# Antibody Fv mutants against a Plus3 domain

The target is the Plus3 domain of zinc finger CCCH domain-containing protein 19 from Arabidopsis thaliana.

Target sequence: AVDMHNINLIYLRRSLVEDLLEDSTAFEEKVASAFVRLRISGNQKQDLYRLVQVVGTSKAPEPYKVGKKTTDYVLEILNLDKTEVISIDIISNQDFTEDECKRLKQSIKCGLINRLTVGDIQEKAIALQEVRV

Starting Fv, with each chain numbered sequentially: VH: EVQLVQSGAEVKKPGESLKISCKGSGYTFTVYYIGWVRQMPGKGLEWMGDILPAKSRTTYSEKFKVQVTISADKSISTAYLQWSSLKASDTAMYYCAREGLNPKTMISISLAYWGQGTLVTVSS VL: DIVMTQTPLSLSVTPGQPASISCRSSQSLVDLLGNNELHWYLQKPGQSPQLLIYKASNRFSGVPDRFSGSGSGTDFTLKISRVEAEDVGVYYCSQDVRTPTTFGQGTKVEIK

Every structure and binding outcome here comes from computational prediction, not measurement.

## Mutant 1

The mutations are light-chain D31->H and N35->Y, in CDR-L1. D31 hydrogen-bonds to target N79 and sits near the like-charged target E84, while N35 hydrogen-bonds to target S41. Status of the pair: predicted affinity is probably diminished versus the starting design, which remains the running best.

The mutant cannot be placed reliably on the target. Two rings may be too bulky for these small polar sites, but their effects cannot be separated.

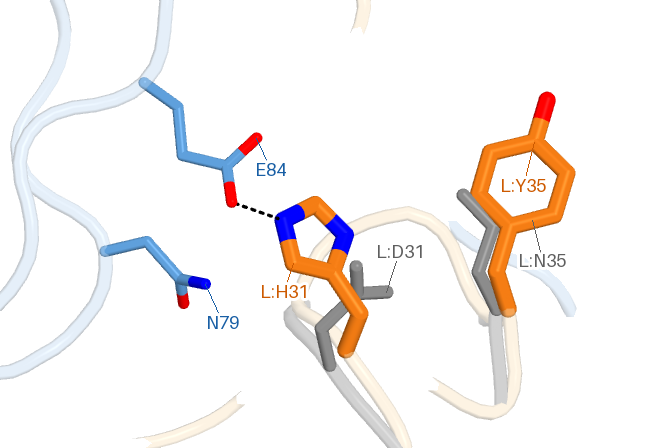
Light-chain D31->H and N35->Y with target N79 and E84, the old binder overlaid on the new pose; old side chains are gray, new ones orange and target residues blue. Dashes in these pictures mark polar contacts in a single prediction; the discussion ignores those that don't recur across predictions.

## Mutant 2

Light-chain L32->Y replaces a leucine that nestles against target N79, L80, L112 and I113 and hydrogen-bonds to N79 through its backbone. If this mutation is made, the Fv is predicted to bind worse, so leucine stays.

The model yields no trustworthy pose. A plausible explanation is that this largely aliphatic patch cannot accommodate a longer ring with a polar tip.

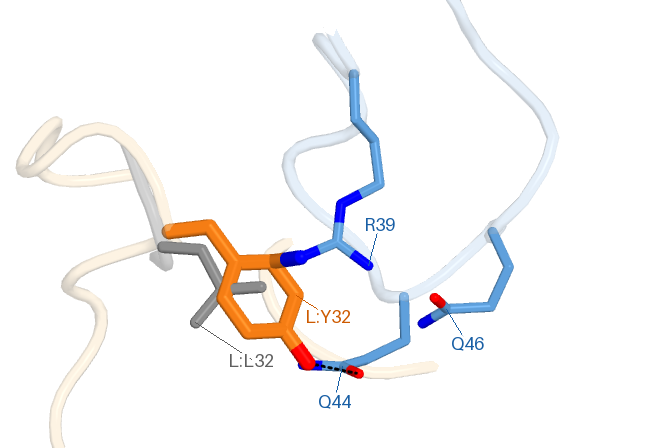
Light-chain L32->Y with target R39, Q44 and Q46, the old binder overlaid on the new pose.

## Mutant 3

Light-chain G34->E adds a side chain where glycine only grazes target I40. Note on G34->E: predicted binding goes up sharply, and this becomes the running best.

The glutamate rests against target I40 and forms a salt bridge with target R50. Neighboring light-chain L33 also gains packing against target L38 and I40. The benefit likely comes from covering unused hydrophobic surface while bringing an acid toward positive charge.

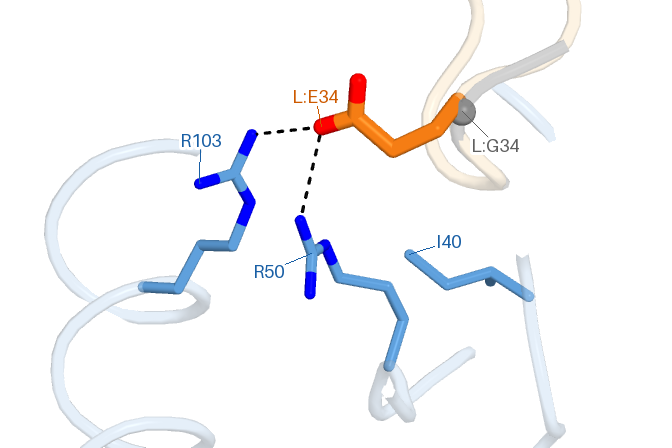
Light-chain G34->E with target I40, R50 and R103.

## Mutant 4

Heavy-chain K55->H changes a CDR-H2 lysine that forms a salt bridge with target E76 and a hydrogen bond to the backbone of target T57. Taken on its own, it appears to strongly disfavor predicted binding and is dropped.

The new pose is too uncertain to read. Histidine is shorter and mostly uncharged, so it probably cannot replace lysine's far-reaching amine.

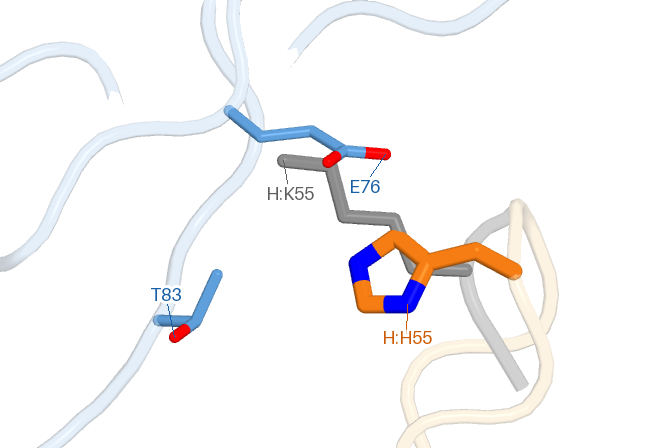
Heavy-chain K55->H with target E76 and T83, the old binder overlaid on the new pose.

## Mutant 5

Heavy-chain S108->P, in CDR-H3, accompanies light-chain T99->S, in CDR-L3. S108 has no consistent target contact, and T99 makes a backbone hydrogen bond to target D81. Status of the pair: predicted affinity is greatly diminished versus the running best, and neither mutation is kept.

Without a dependable pose, contacts cannot explain the result. Proline might constrain this version of CDR-H3 unfavorably, but it is not tested alone.

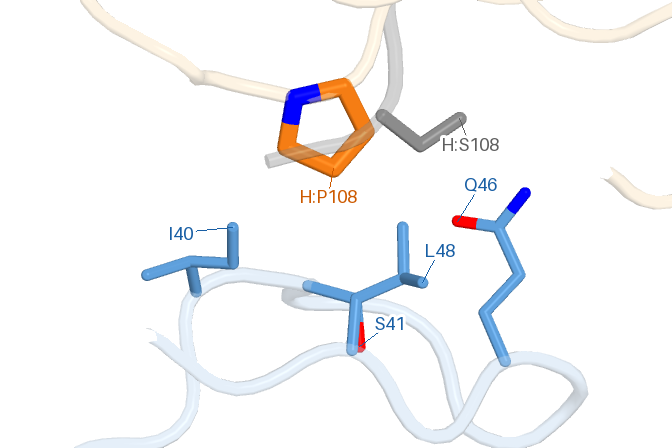
Heavy-chain S108->P with target I40, S41, Q46 and L48, the old binder overlaid on the new pose.

## Mutant 6

The mutations are heavy-chain L52->Y and I107->M. L52 only brushes target S58 and E76, while I107 lies against target I86. If both are made, the Fv is expected to bind better, and this becomes the running best.

Tyrosine packs against target S58 and hydrogen-bonds to it, and methionine keeps the I86 contact. Light-chain L32 and L33 gain backbone hydrogen bonds to target R50 and S41, respectively, although light-chain D96 loses its salt bridge with target K82. Fuller contact at S58 is a plausible reason, but either mutation could contribute.

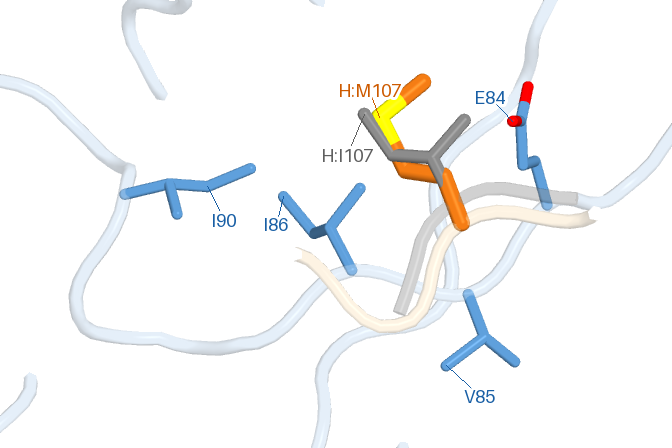
Heavy-chain I107->M with target E84, V85, I86 and I90.

## Mutant 7

Light-chain T99->S now comes alone. In the running best, the threonine hydrogen-bonds to target K82. Note on T99->S: modelled binding stays about level, and the running best is unchanged.

Serine makes a backbone hydrogen bond to target D81 instead, suggesting that threonine's methyl group is dispensable. This casts suspicion on the proline in mutant 5, although the background differs.

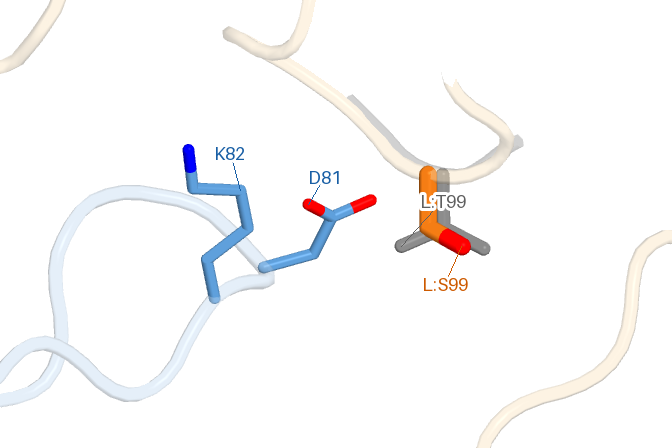
Light-chain T99->S with target D81 and K82.

## Mutant 8

Heavy-chain N102->E and S108->P join light-chain E37->D and T99->S. N102 has no stable target contact, S108 skims target E84, E37 sits near that same acid, and T99 hydrogen-bonds to target K82. Taken together, the four appear to disfavor predicted binding and are set aside.

Heavy-chain P108 packs against target E84, while E102 finds no partner. Light-chain D37 forms a salt bridge with target K82, and S99 bonds through its backbone to target D81. However, heavy-chain V31 and Y32 lose target P61, and heavy-chain K55 loses its bridge to target E76. These distant losses may outweigh the local gains.

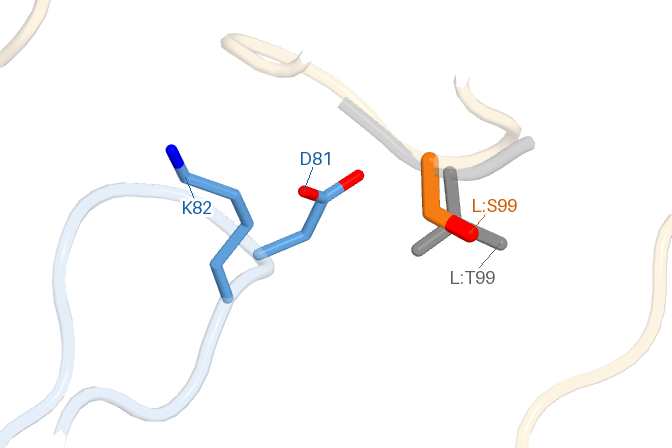
Light-chain T99->S beside target D81 and K82.

## Mutant 9

Heavy-chain E99->K, L101->I, P103->E and S108->P all fall in CDR-H3. E99 and P103 make no lasting target contact, while L101 and S108 lightly touch target P61 and E84, respectively. Status of the set: predicted affinity is improved over the running best, and all four carry forward.

Heavy-chain P108 packs against target E84, I101 and E103 make no regular contact, and K99 lies near the like-charged target K82. Heavy-chain T28 gains contact with target P61, and heavy-chain Y33 and R57 engage target T83. The benefit may be indirect, through loop shape. Proline also appears in two mutants predicted to bind worse, so it cannot take the credit alone.

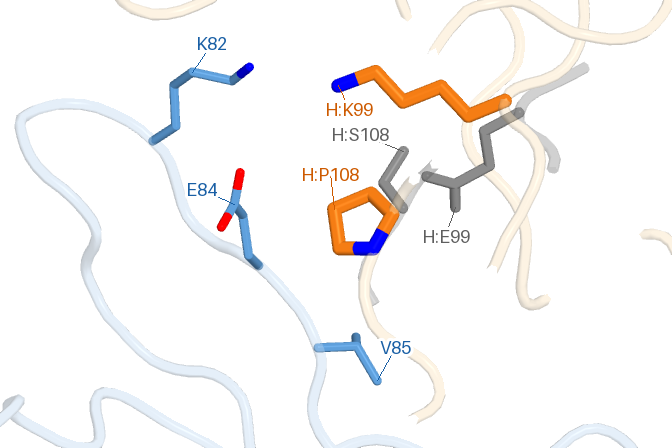
Heavy-chain S108->P and E99->K with target K82, E84 and V85.

## Mutant 10

Heavy-chain Y52->L is paired with light-chain E34->D. Y52 packs and hydrogen-bonds at target S58, while E34 lies against target I40 and R50 and forms salt bridges with R50 and R103. If both are made, the Fv is predicted to bind slightly worse, so the running best stands.

Leucine makes only glancing contact with target S58 and E76. Aspartate keeps target I40 but forms neither bridge. Reduced reach at either position could explain the small cost.

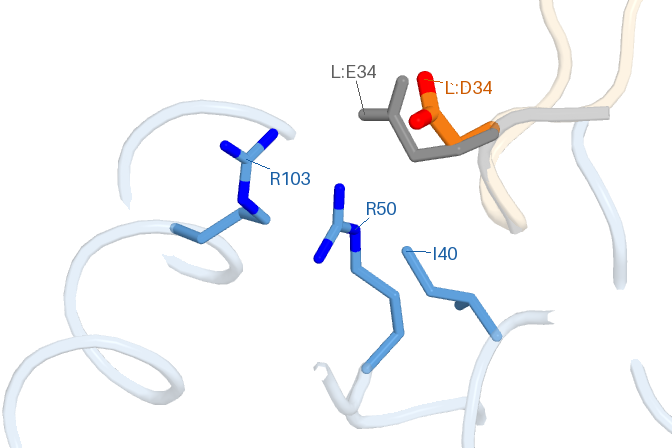
Light-chain E34->D with target I40, R50 and R103.

## Mutant 11

Heavy-chain Y52->F, A54->S and L111->F come with light-chain T99->S. Y52 engages target S58, which A54 only grazes; L111 has no regular target contact, and T99 bonds through its backbone to target D81. Note on the set: computed binding stays roughly where it is, and nothing is adopted.

Heavy-chain F52 still packs against target S58 without the hydrogen bond, hinting that the ring matters more than the hydroxyl. Heavy-chain S54 and F111 find no partners, and light-chain S99 keeps the backbone bond. Heavy-chain K55 loses its bridge to target E76, perhaps offset by new packing elsewhere.

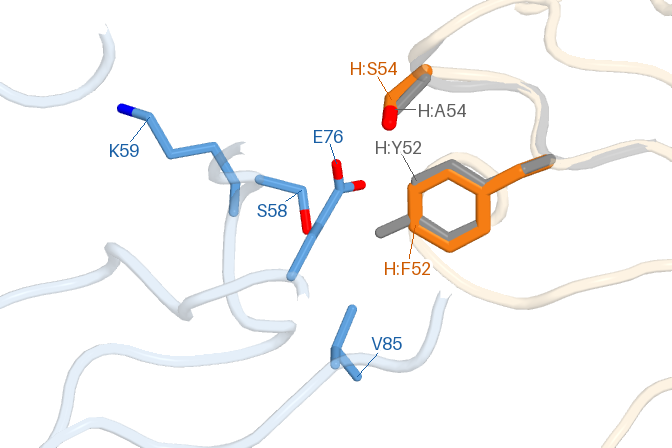
Heavy-chain Y52->F and A54->S with target S58, K59, E76 and V85.

## Mutant 12

Heavy-chain Y52->F now accompanies light-chain P100->T. The tyrosine packs and hydrogen-bonds at target S58, and the proline has no persistent target contact. Taken together, they appear binding-neutral in the prediction, leaving the running best in place.

Phenylalanine leans on target V85 this time, and threonine gains no partner. An aromatic ring again seems sufficient at heavy-chain position 52.

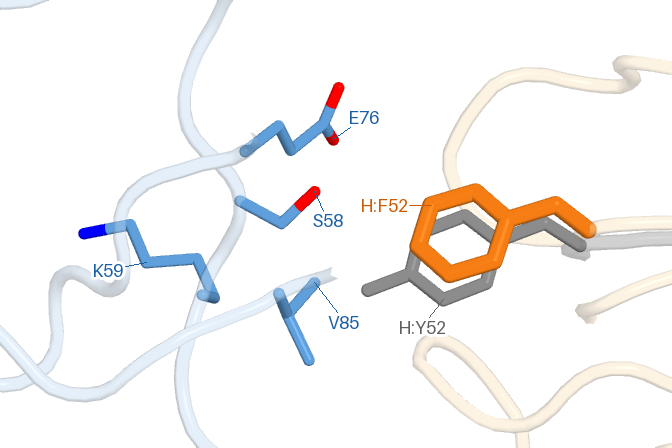
Heavy-chain Y52->F with target S58, K59, E76 and V85.

## Mutant 13

Heavy-chain M106->W enlarges a CDR-H3 residue lying against target P61, I86 and S87. Status of M106->W: predicted affinity is diminished versus the running best, so methionine stays.

Tryptophan touches target A60, P61, V74 and S87 but gives up I86. Heavy-chain V31 and K55 also lose their packing against target K59 and S58, respectively. The rigid indole may push neighboring loops away where flexible methionine fits.

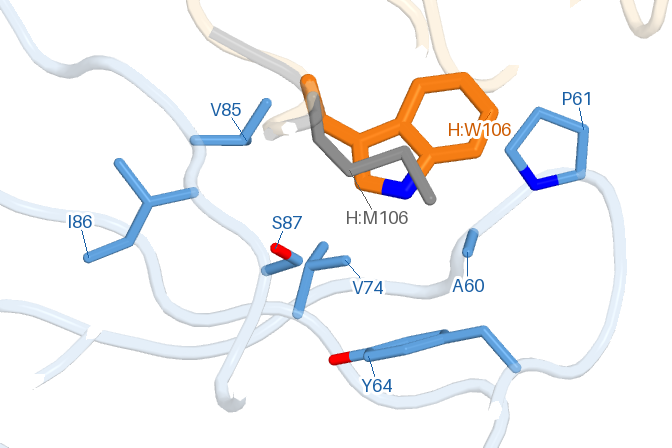
Heavy-chain M106->W with target A60, P61, V74, I86 and S87.

## Mutant 14

Heavy-chain A54->T comes with light-chain D31->S. A54 just reaches target S58, while D31 packs against target N79 and hydrogen-bonds to it. If both are made, the Fv is expected to bind far worse, and the pair is dropped.

Threonine only skims target S58 and K59, as serine does target N79 and L80. Heavy-chain V31, Y32 and K55 also lose packing contacts. The missing N79 hydrogen bond is a likely contributor, consistent with mutant 1, though crowding by threonine remains possible.

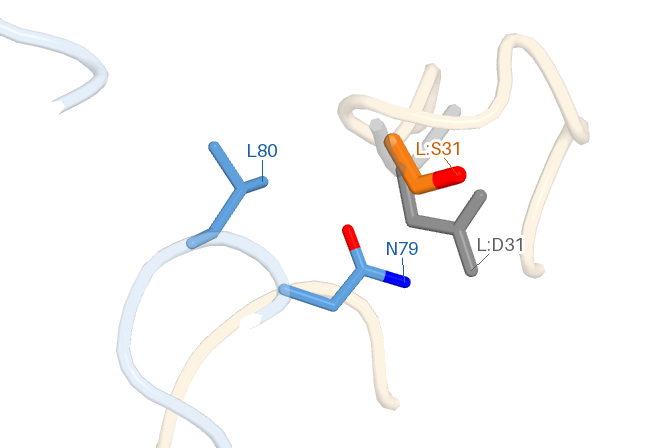
Light-chain D31->S with target N79 and L80.

## Mutant 15

Light-chain E34->D, now alone, shortens the acid that contacts target I40 and bridges to target R50 and R103. Note on E34->D: predicted binding is essentially unchanged, and the running best keeps glutamate.

Aspartate retains the I40 packing without either salt bridge. The large gain over glycine therefore probably owes more to packing, loop shape or general charge attraction than to a specific bridge. The result also points to heavy-chain Y52->L as the cost in mutant 10.

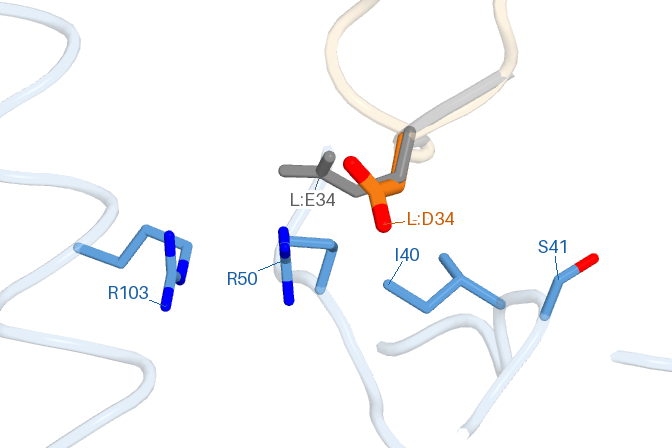
Light-chain E34->D with target I40, S41, R50 and R103.

## Mutant 16

Heavy-chain R57->Y joins light-chain R98->M. R57 forms a salt bridge with target E76 and rests on target T83, while R98 has marginal contact with target L80, D81 and L112. Taken together, they appear to disfavor modelled binding and are not kept.

Tyrosine hydrogen-bonds to target E76, and methionine packs against target L80 and D81. Heavy-chain Y52 and K55 lose their packing at target S58. Giving up the charge pair may be the main cost, although neither mutation is isolated.

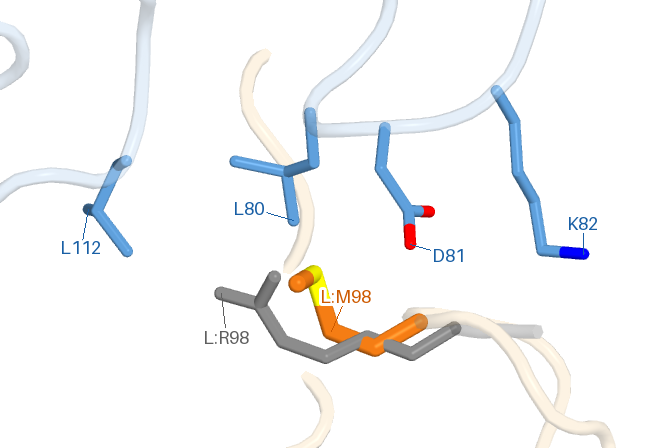
Light-chain R98->M with target L80, D81, K82 and L112.

## Mutant 17

The mutations are light-chain E34->D and V97->A. E34 engages target I40, R50 and R103, while V97 only brushes target L80, D81 and K82. Status of the pair: predicted affinity is roughly retained from the running best, which stays as it is.

Aspartate again keeps the I40 contact, and alanine makes the same faint contacts as valine. The valine's extra bulk seems to contribute little.

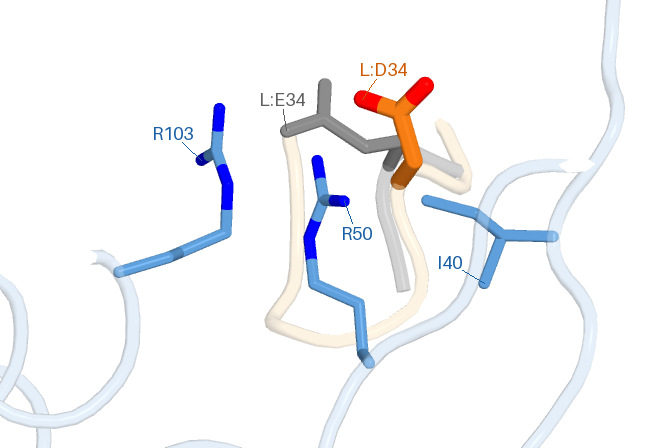
Light-chain E34->D beside target I40, R50 and R103.

## Mutant 18

Heavy-chain T28->S, N102->D and T105->S come with light-chain T99->S. T28 rests on target P61, and N102 has no settled partner. T105 makes backbone hydrogen bonds with target S87 and packs against target I90, while T99 bonds to target D81. If all four are made, the Fv is predicted to bind worse, so none carries forward.

Heavy-chain S28 and light-chain S99 preserve their contacts, and heavy-chain D102 gains none. Heavy-chain S105 loses the S87 bonds and only grazes target S41 and I90, while heavy-chain V31 and Y32 come off target P61. The methyl of T105 may help seat CDR-H3, though the other mutations could contribute.

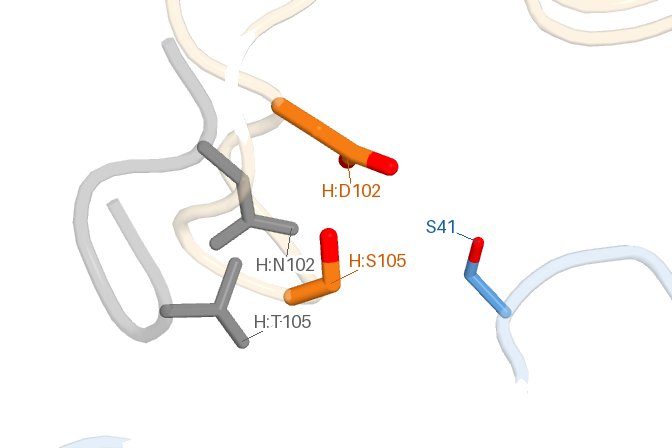
Heavy-chain T105->S and N102->D with target S41, the old binder overlaid on the new pose.

## Final design

The overall best is mutant 9, with a confidently modelled interface and far better predicted binding than the start. It carries light-chain G34->E and heavy-chain L52->Y, E99->K, L101->I, P103->E, I107->M and S108->P.

Final sequence: VH: EVQLVQSGAEVKKPGESLKISCKGSGYTFTVYYIGWVRQMPGKGLEWMGDIYPAKSRTTYSEKFKVQVTISADKSISTAYLQWSSLKASDTAMYYCARKGINEKTMMPISLAYWGQGTLVTVSS VL: DIVMTQTPLSLSVTPGQPASISCRSSQSLVDLLENNELHWYLQKPGQSPQLLIYKASNRFSGVPDRFSGSGSGTDFTLKISRVEAEDVGVYYCSQDVRTPTTFGQGTKVEIK

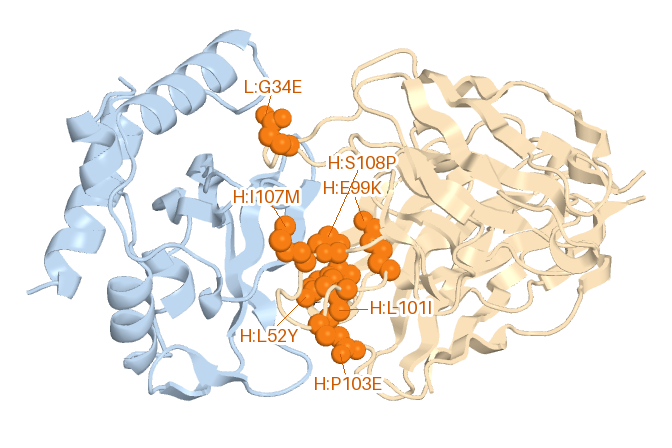
The whole final complex, with the target pale blue, the binder pale orange and side chains that differ from the start as orange spheres.

## What this target wants

On the light chain, the predictions favor an acid over glycine at position 34, covering target I40 near R50 and R103; glutamate and aspartate serve about equally. They prefer leucine to tyrosine at light-chain 32, against target L80 and I113. Light-chain D31 looks worth keeping for its hydrogen bond to target N79, though it is never changed alone.

On the heavy chain, they favor an aromatic ring at 52 beside target S58, and lysine at 55 and probably arginine at 57 facing target E76. In CDR-H3, they favor flexible methionine at 106 between target P61 and I86, and probably threonine at 105 against target S87 and I90. Isoleucine and methionine at heavy-chain 107 both cover target I86.

Smaller side chains at light-chain 97 and 99 appear tolerated, while proline at heavy-chain 108 is favored only alongside the other CDR-H3 mutations of mutant 9. The predictions argue against tyrosine at light-chain 32, histidine at heavy-chain 55 and tryptophan at heavy-chain 106, and suggest caution with any new contact that loosens the heavy chain's hold around target S58 to P61.